The target is the CRISPR-associated protein Cas4 from Oscillibacter, or possibly one domain of it.

Target sequence: MPNSSVDPDPLPLSWLTQYGYCPRRCALLALERVWSENEFTAAGRAQHQRVHTARVERRGENISLFELPVFSRALGVSGLCDCVEAAQSPDGIHLPYGDGRYRLYPVEYKHGIVRDEVEYHIQLCAQAMCLEEQFGGTISAGAIFFIDAHRRDEVALTSELRKATADTAKAVALLVARQLLPQAKYSAKCRKCSMQDECAPKLKHSSAAYCQTMWNTVLEEDIL

Starting minibinder sequence: GKEGERYIERLIAKNKRLIRMLEIGIRNTKSKELKKHGRKQIKLHEKAIKLFEKALKEGTYSEKKFPRKLIKLAKKNRKENKKAKKALAAQ

Structure prediction before any mutation:
Amino acid sequence: MPNSSVDPDPLPLSWLTQYGYCPRRCALLALERVWSENEFTAAGRAQHQRVHTARVERRGENISLFELPVFSRALGVSGLCDCVEAAQSPDGIHLPYGDGRYRLYPVEYKHGIVRDEVEYHIQLCAQAMCLEEQFGGTISAGAIFFIDAHRRDEVALTSELRKATADTAKAVALLVARQLLPQAKYSAKCRKCSMQDECAPKLKHSSAAYCQTMWNTVLEEDIL
Amino acid sequence: GKEGERYIERLIAKNKRLIRMLEIGIRNTKSKELKKHGRKQIKLHEKAIKLFEKALKEGTYSEKKFPRKLIKLAKKNRKENKKAKKALAAQ
Repeated sequence: MPNSSVDPDPLPLSWLTQYGYCPRRCALLALERVWSENEFTAAGRAQHQRVHTARVERRGENISLFELPVFSRALGVSGLCDCVEAAQSPDGIHLPYGDGRYRLYPVEYKHGIVRDEVEYHIQLCAQAMCLEEQFGGTISAGAIFFIDAHRRDEVALTSELRKATADTAKAVALLVARQLLPQAKYSAKCRKCSMQDECAPKLKHSSAAYCQTMWNTVLEEDIL
Repeated sequence: GKEGERYIERLIAKNKRLIRMLEIGIRNTKSKELKKHGRKQIKLHEKAIKLFEKALKEGTYSEKKFPRKLIKLAKKNRKENKKAKKALAAQ
């Protein structure tokens, strides 16, 4: 029987960011559930609870939406937007949060130093694509707001970035479905990666050392 | 109570995680023996999850004493772990 009438559960949007950072890190976090409770479990619980609680601020003709739940069936993801700025515009879209028409502008907040990272752009683009699917219209740009630096960097949501985002979503879905680990590729990013010990990125024989460690770990665990 | 409920929820999550790790391991090994033992262990974890889920639904859980069925599954899994360790070492 075909399974076409039943949509698979959406993947966390944040996994696109992790894949953009490192495909093997994404696999380790997704397949082994070694992500901290705060990142995935808390976000999943918060999103479930916040189906009813997105915060709306009104300032004149404009609206800001905070912690807005979003999804995209086309990308197969769901997540949260930190902030969506909605400015009234005659050629905008209708929102349930106000009586006018609005142009949407997603803003993603980041802690830490200012960095122009591709995974941030992919995350922002995915959020925009979710908003377009849910509310209509076309979003041409968004921003990364670096909280510590108090700096806001605009990102154009080009056709190239949209393709990269869609390709990333497909790659994550395939990675999860196949349940295989991409080969380790050591780079400067590995110094800062919290998964370094599990990943063993300097070992040359692909995932063999990881699989051995995983078997050792599993075989030391008990049902109780 | 709420503490007992959270404890059983953690056990369910643990067993689900171990199933996923076993699935990855089976997919990435050439050892027929390790695959065989891993598949048996997956079934044991699945049975345990069903018993934990029933306990949550019925409110019948205790941190001090597990039902005999769960203790039996745990013993079977430890036996299978020993066999799998031998297969892993021979790999």

All structures and outcomes described here are computed, and none has been measured by experiment.

Trial 1 introduces p.Glu23Leu into helix 1 of the binder and is predicted to boost binding greatly. Glu23 only grazes target Gln179, whereas leucine packs against target Leu31 and Trp35, a hydrophobic patch that probably suits it better than a carboxylate. Binder Arg20 and Met21 also gain contacts, though a few are lost in helices 2 and 3. This variant becomes the template, the best design so far, on which the next mutation is made and judged.

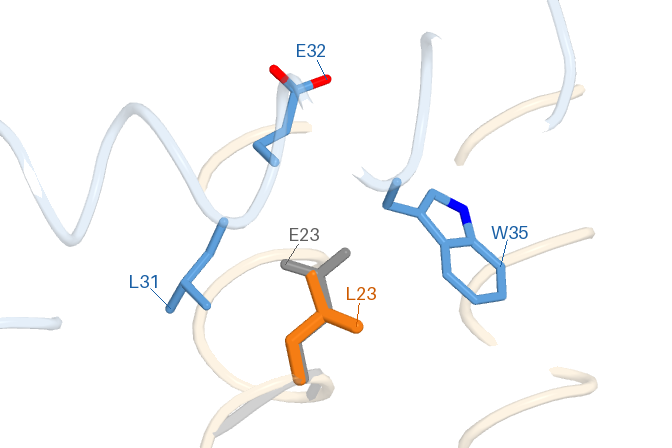
p.Glu23Leu near target Leu31, Glu32 and Trp35, with the old binder laid onto the new pose, the old side chain gray, the new one orange and target residues blue. In every panel, a dashed line is a polar contact in that particular model; a bond that most other predictions lack is treated as absent in the text.

In trial 2, p.Glu46Arg in helix 2 ranks about level with the template. The glutamate hydrogen-bonds to target Trp35, while arginine packs on that ring and hydrogen-bonds to target Ser36. The two arrangements appear interchangeable, and Glu46 stays.

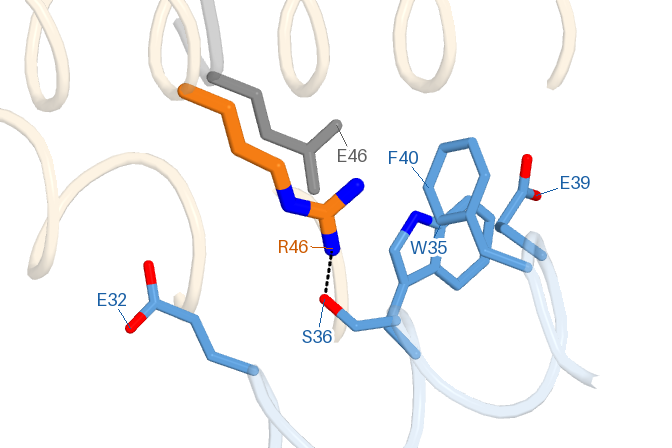
p.Glu46Arg beside target Trp35, Ser36 and Glu39.

Trial 3, p.Asn81Lys in helix 3, is computed to be favorable and is carried forward. Both residues pack on target Leu219 and hydrogen-bond to the backbone of target Glu221, so the contacts do not explain the gain. A positive charge may suit the acidic target stretch from Glu220 to Asp222, although Lys81 forms no salt bridge.

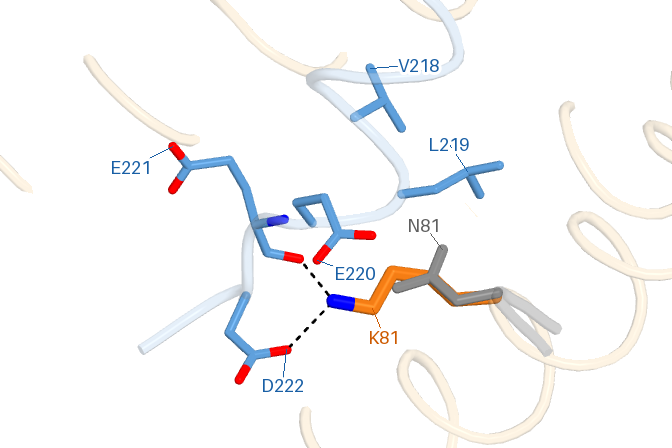
p.Asn81Lys with target residues Val218 to Asp222.

Trial 4 makes p.His45Phe in helix 2, which is neutral in the calculation. Either ring packs against target Ile223, suggesting that ring polarity matters little here. The template is unchanged.

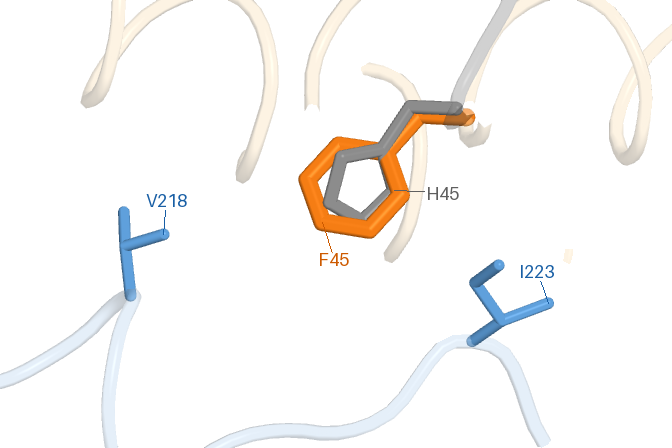
p.His45Phe near target Val218 and Ile223.

In trial 5, p.Ile24Trp in helix 1 comes out far behind in the prediction and is discarded. Isoleucine sits against target Leu31, Tyr210 and Met214. Tryptophan gives up Met214 and reaches target Ala27, Leu28, Leu180 and Leu181, while binder Arg17 loses its salt bridge to target Asp197 and binder Met21 its packing there. The bulky indole probably shifts the helix, costing more than its new contacts return.

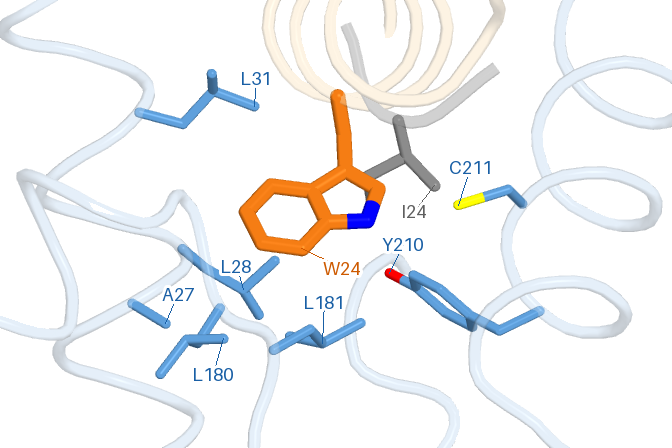
p.Ile24Trp among target Leu28, Leu31, Leu181 and Tyr210.

Trial 6, p.Gly38Ala in helix 2, is disfavored by the calculation. Glycine makes only marginal contact with target Trp215. The added methyl group packs on it, but binder Leu22 and Ile26 lose their packing on that tryptophan, and binder Gly25 its backbone hydrogen bond. Even a methyl seems to crowd the site, and the mutation is dropped.

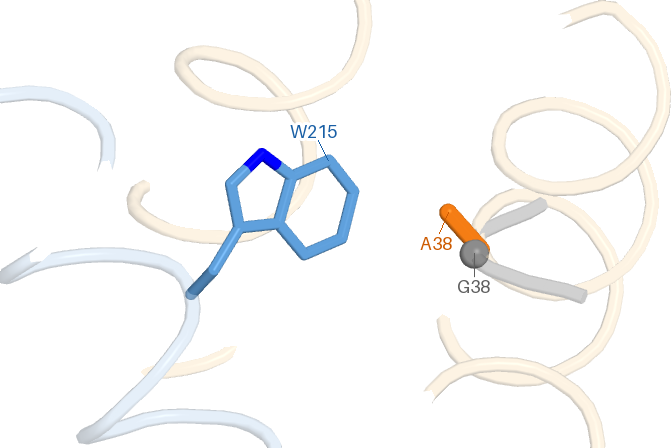
p.Gly38Ala next to target Trp215.

Trial 7 places p.Gly38Ile at the same position, and it ranks lower than the template. Isoleucine also packs on target Trp215, again at the expense of the contacts from binder Leu22 and Gly25. Together the two variants suggest that glycine leaves the room the indole needs to settle against helix 1, so Gly38 is retained.

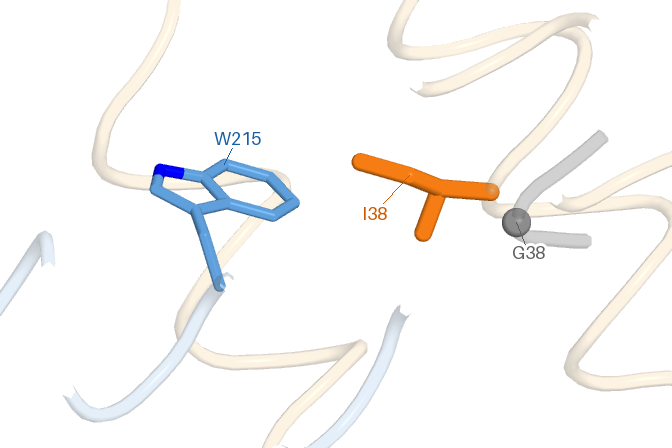
p.Gly38Ile next to target Trp215.

In trial 8, p.Leu73Lys in helix 3 leaves predicted binding essentially unchanged. Leucine just brushes target Ile223, and lysine has no persistent target contact. The position appears peripheral, and the template keeps leucine.

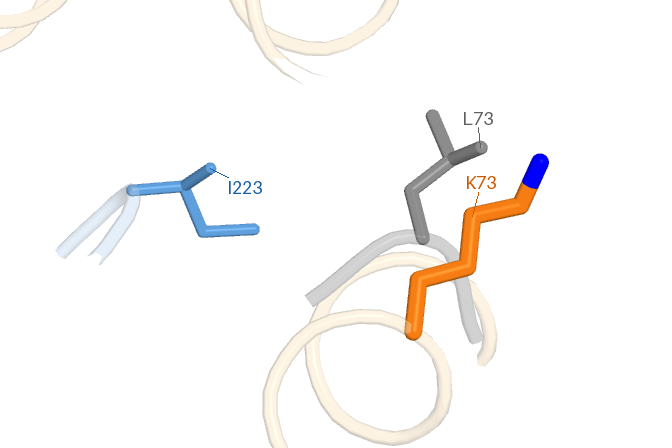
p.Leu73Lys near target Ile223.

Trial 9, p.Phe66Tyr in the loop before helix 3, is computed to be neutral and is not adopted. Both rings pack on target Leu224, and the hydroxyl finds no target partner. A new salt bridge between binder Lys43 and target Glu39 brings no evident benefit.

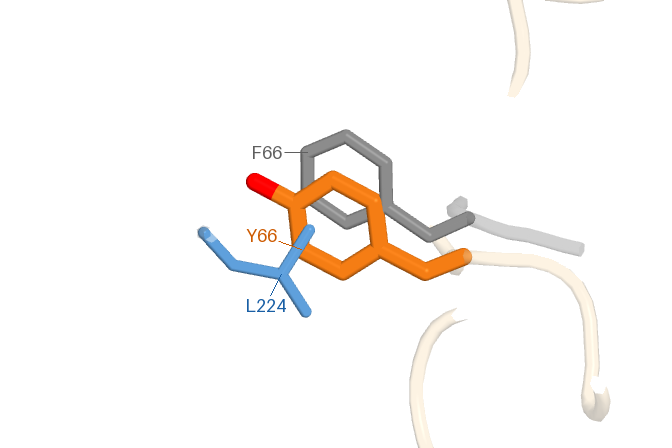
p.Phe66Tyr beside target Leu224.

Trial 10 introduces p.Gly25Asn into helix 1 and is predicted to diminish binding. Glycine hydrogen-bonds through its backbone to target Trp215. Asparagine instead packs on target Met214 and Trp215 and hydrogen-bonds to the Met214 backbone, while binder Arg17 and Met21 lose contact with target Asp197. A side chain here probably hinders the close approach of the helix, and glycine stays.

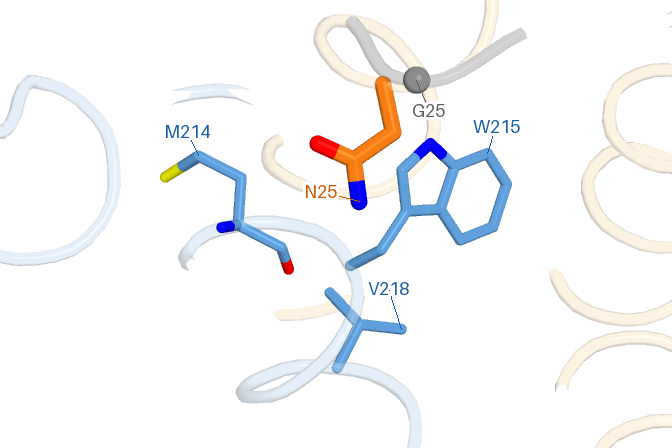
p.Gly25Asn with target Met214, Trp215 and Val218.

In trial 11, p.Leu70Phe in helix 3 comes out even with the template and is set aside. Phenylalanine turns a glancing contact with target Leu224 into full packing. Other binder side chains already cover that leucine, which may be why another adds little.

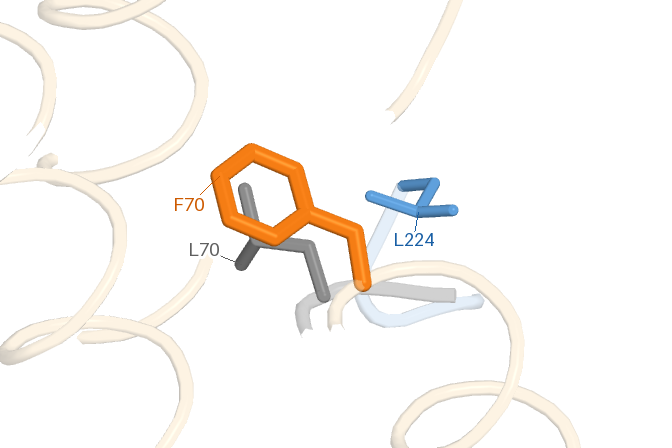
p.Leu70Phe beside target Leu224.

Trial 12, p.Arg27Asn in helix 1, is computed to be unfavorable, so arginine remains. Arg27 hydrogen-bonds to the backbone of target Gln179, and asparagine still bonds to that residue, though no longer to its backbone. Binder Arg17 also loses its packing on target Glu198. The reach or positive charge of arginine may matter on this acidic target, but the contacts leave the cause open.

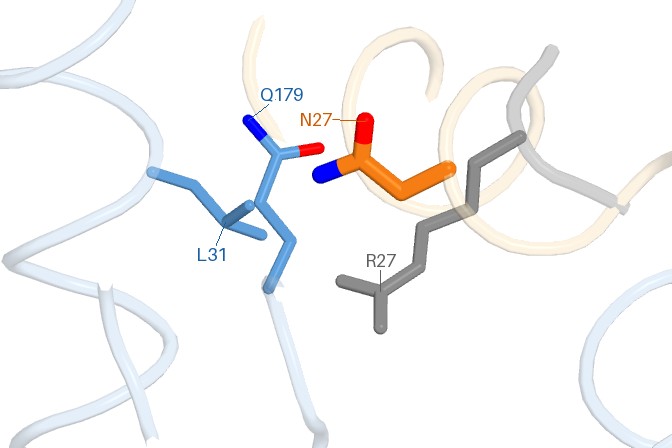
p.Arg27Asn near target Leu31 and Gln179.

In trial 13, p.Ile26Phe in helix 1 comes out ahead in the prediction and enters the template. Both side chains pack on target Trp215, but an aromatic ring may fit the indole better. Binder Ile24 now also reaches target Glu198 and Cys211, and binder Asn28 reaches target Ala208. This suggests a snugger seat for helix 1, although helix 2 sheds contacts with target Trp35 and Ile223.

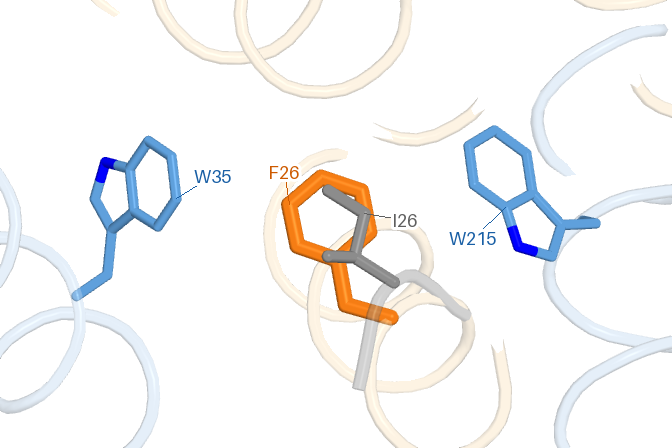
p.Ile26Phe with target Trp35 and Trp215.

Trial 14, p.Met21Phe in helix 1, ranks lower and is discarded. Methionine spans target Asp197, Glu198, Met214, Thr217 and Val218. Phenylalanine loses Val218, while binder Arg17 loses packing on target Asp197 and binder Ile24 on target Cys211. A flexible chain probably follows this partly polar surface better than a rigid ring.

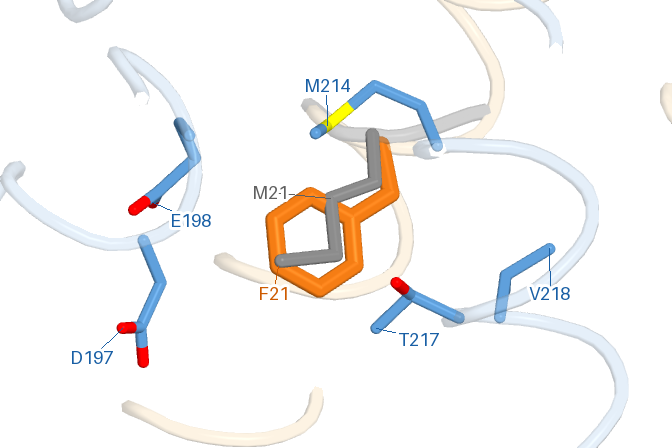
p.Met21Phe among target Asp197, Glu198, Met214, Thr217 and Val218.

Trial 15 makes p.Lys43Val in helix 2, with no appreciable change in the prediction. Neither residue holds a lasting contact with the target in this template, consistent with a position at the margin of the interface. Lysine is kept.

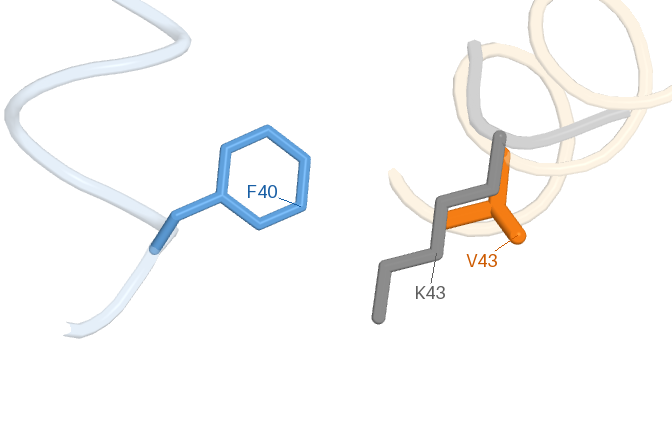
p.Lys43Val near target Phe40.

In trial 16, p.Asn28Pro at the end of helix 1 is disfavored by the calculation and is dropped. Asparagine packs on target Ala208 and Cys211, whereas proline keeps only Cys211, and binder Thr29 loses its hydrogen bond to target Trp215. Proline is rigid and lacks a backbone NH, so it may distort the turn that positions Thr29.

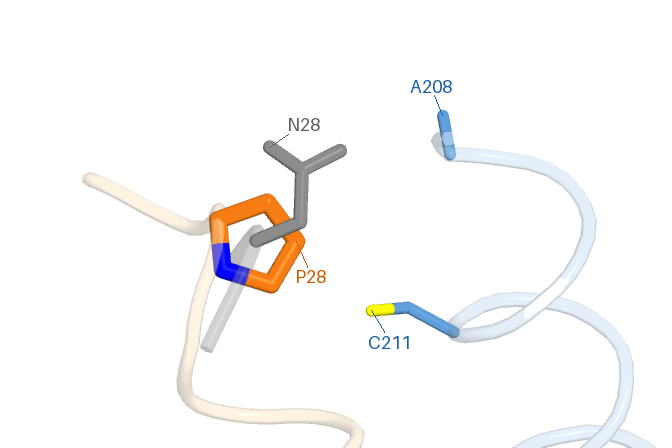
p.Asn28Pro beside target Ala208 and Cys211.

Trial 17, p.Leu23Glu, restores the starting residue and ranks far lower. Glutamate still packs on target Leu31 but loses target Trp35, and the rest of the interface holds. This mirrors trial 1 and supports the inference that the patch favors a hydrophobic side chain over an acidic one. Leu23 stays.

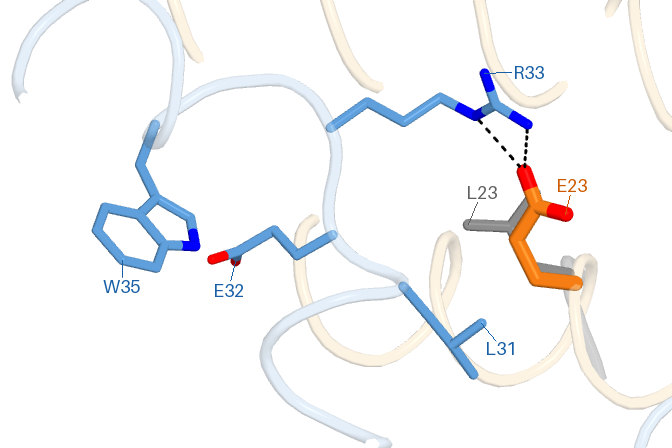
p.Leu23Glu with target Leu31, Glu32, Arg33 and Trp35.

In trial 18, p.Phe52Leu in helix 2 ranks about the same as the template and is not carried forward. Phenylalanine packs on target Leu224, while leucine makes no stable target contact. As in trial 11, the prediction seems insensitive to a single contact with this terminal residue.

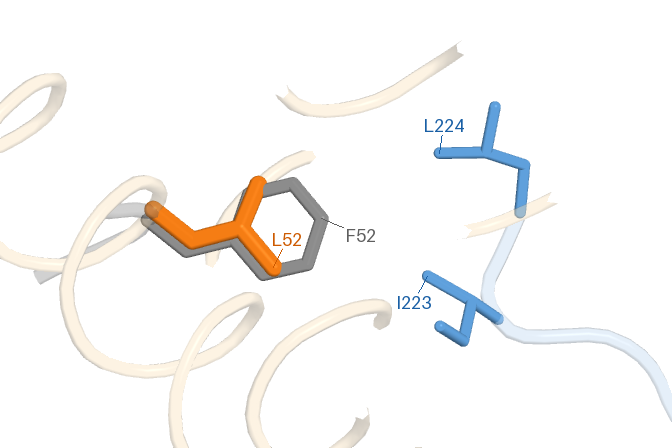
p.Phe52Leu near target Ile223 and Leu224.

The best design overall is p.Glu23Leu/p.Ile26Phe/p.Asn81Lys, obtained in trial 13. It ranks far higher than the starting design, and its interface is predicted with confidence.

Final minibinder sequence: GKEGERYIERLIAKNKRLIRMLLIGFRNTKSKELKKHGRKQIKLHEKAIKLFEKALKEGTYSEKKFPRKLIKLAKKNRKEKKKAKKALAAQ

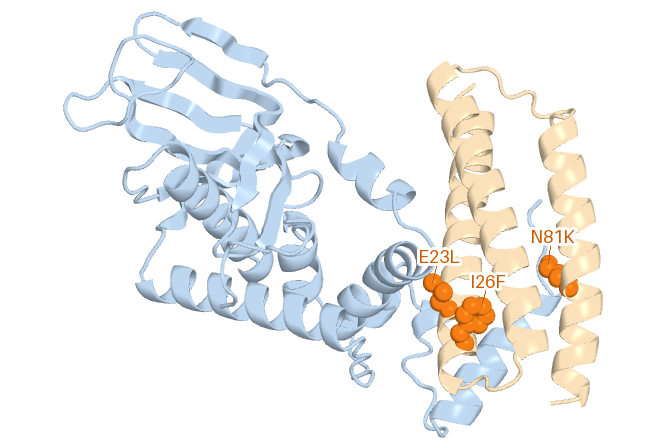
The final complex, with the target pale blue, the binder pale orange and the side chains that differ from the start as orange spheres.

The predictions favor a binder whose first helix fits closely against the target's hydrophobic surfaces. Binder position 23 calls for a nonpolar side chain such as leucine against target Leu31 and Trp35, position 24 for isoleucine against Leu31, Tyr210 and Met214, and position 21 for a flexible methionine reaching Val218. Target Trp215 is best accommodated by binder Phe26 and Leu22, with glycines at 25 and 38 leaving room. Binder Arg27 and Asn28 are preferred at the end of the helix, as is Lys81 beside the acidic target tail. The untested binder Arg17, Arg20 and Arg78 form modelled salt bridges with target Asp197, Glu198 and Asp222, respectively.

The calculation disfavors glutamate at binder position 23, bulky rings at 21 and 24, the side chains tried in place of either glycine, asparagine at 27 and proline at 28. The substitutions tried at 43 and 46, and around target Ile223 and Leu224, make little predicted difference. Added contacts bring no predicted benefit where they come at the cost of those that seat helix 1.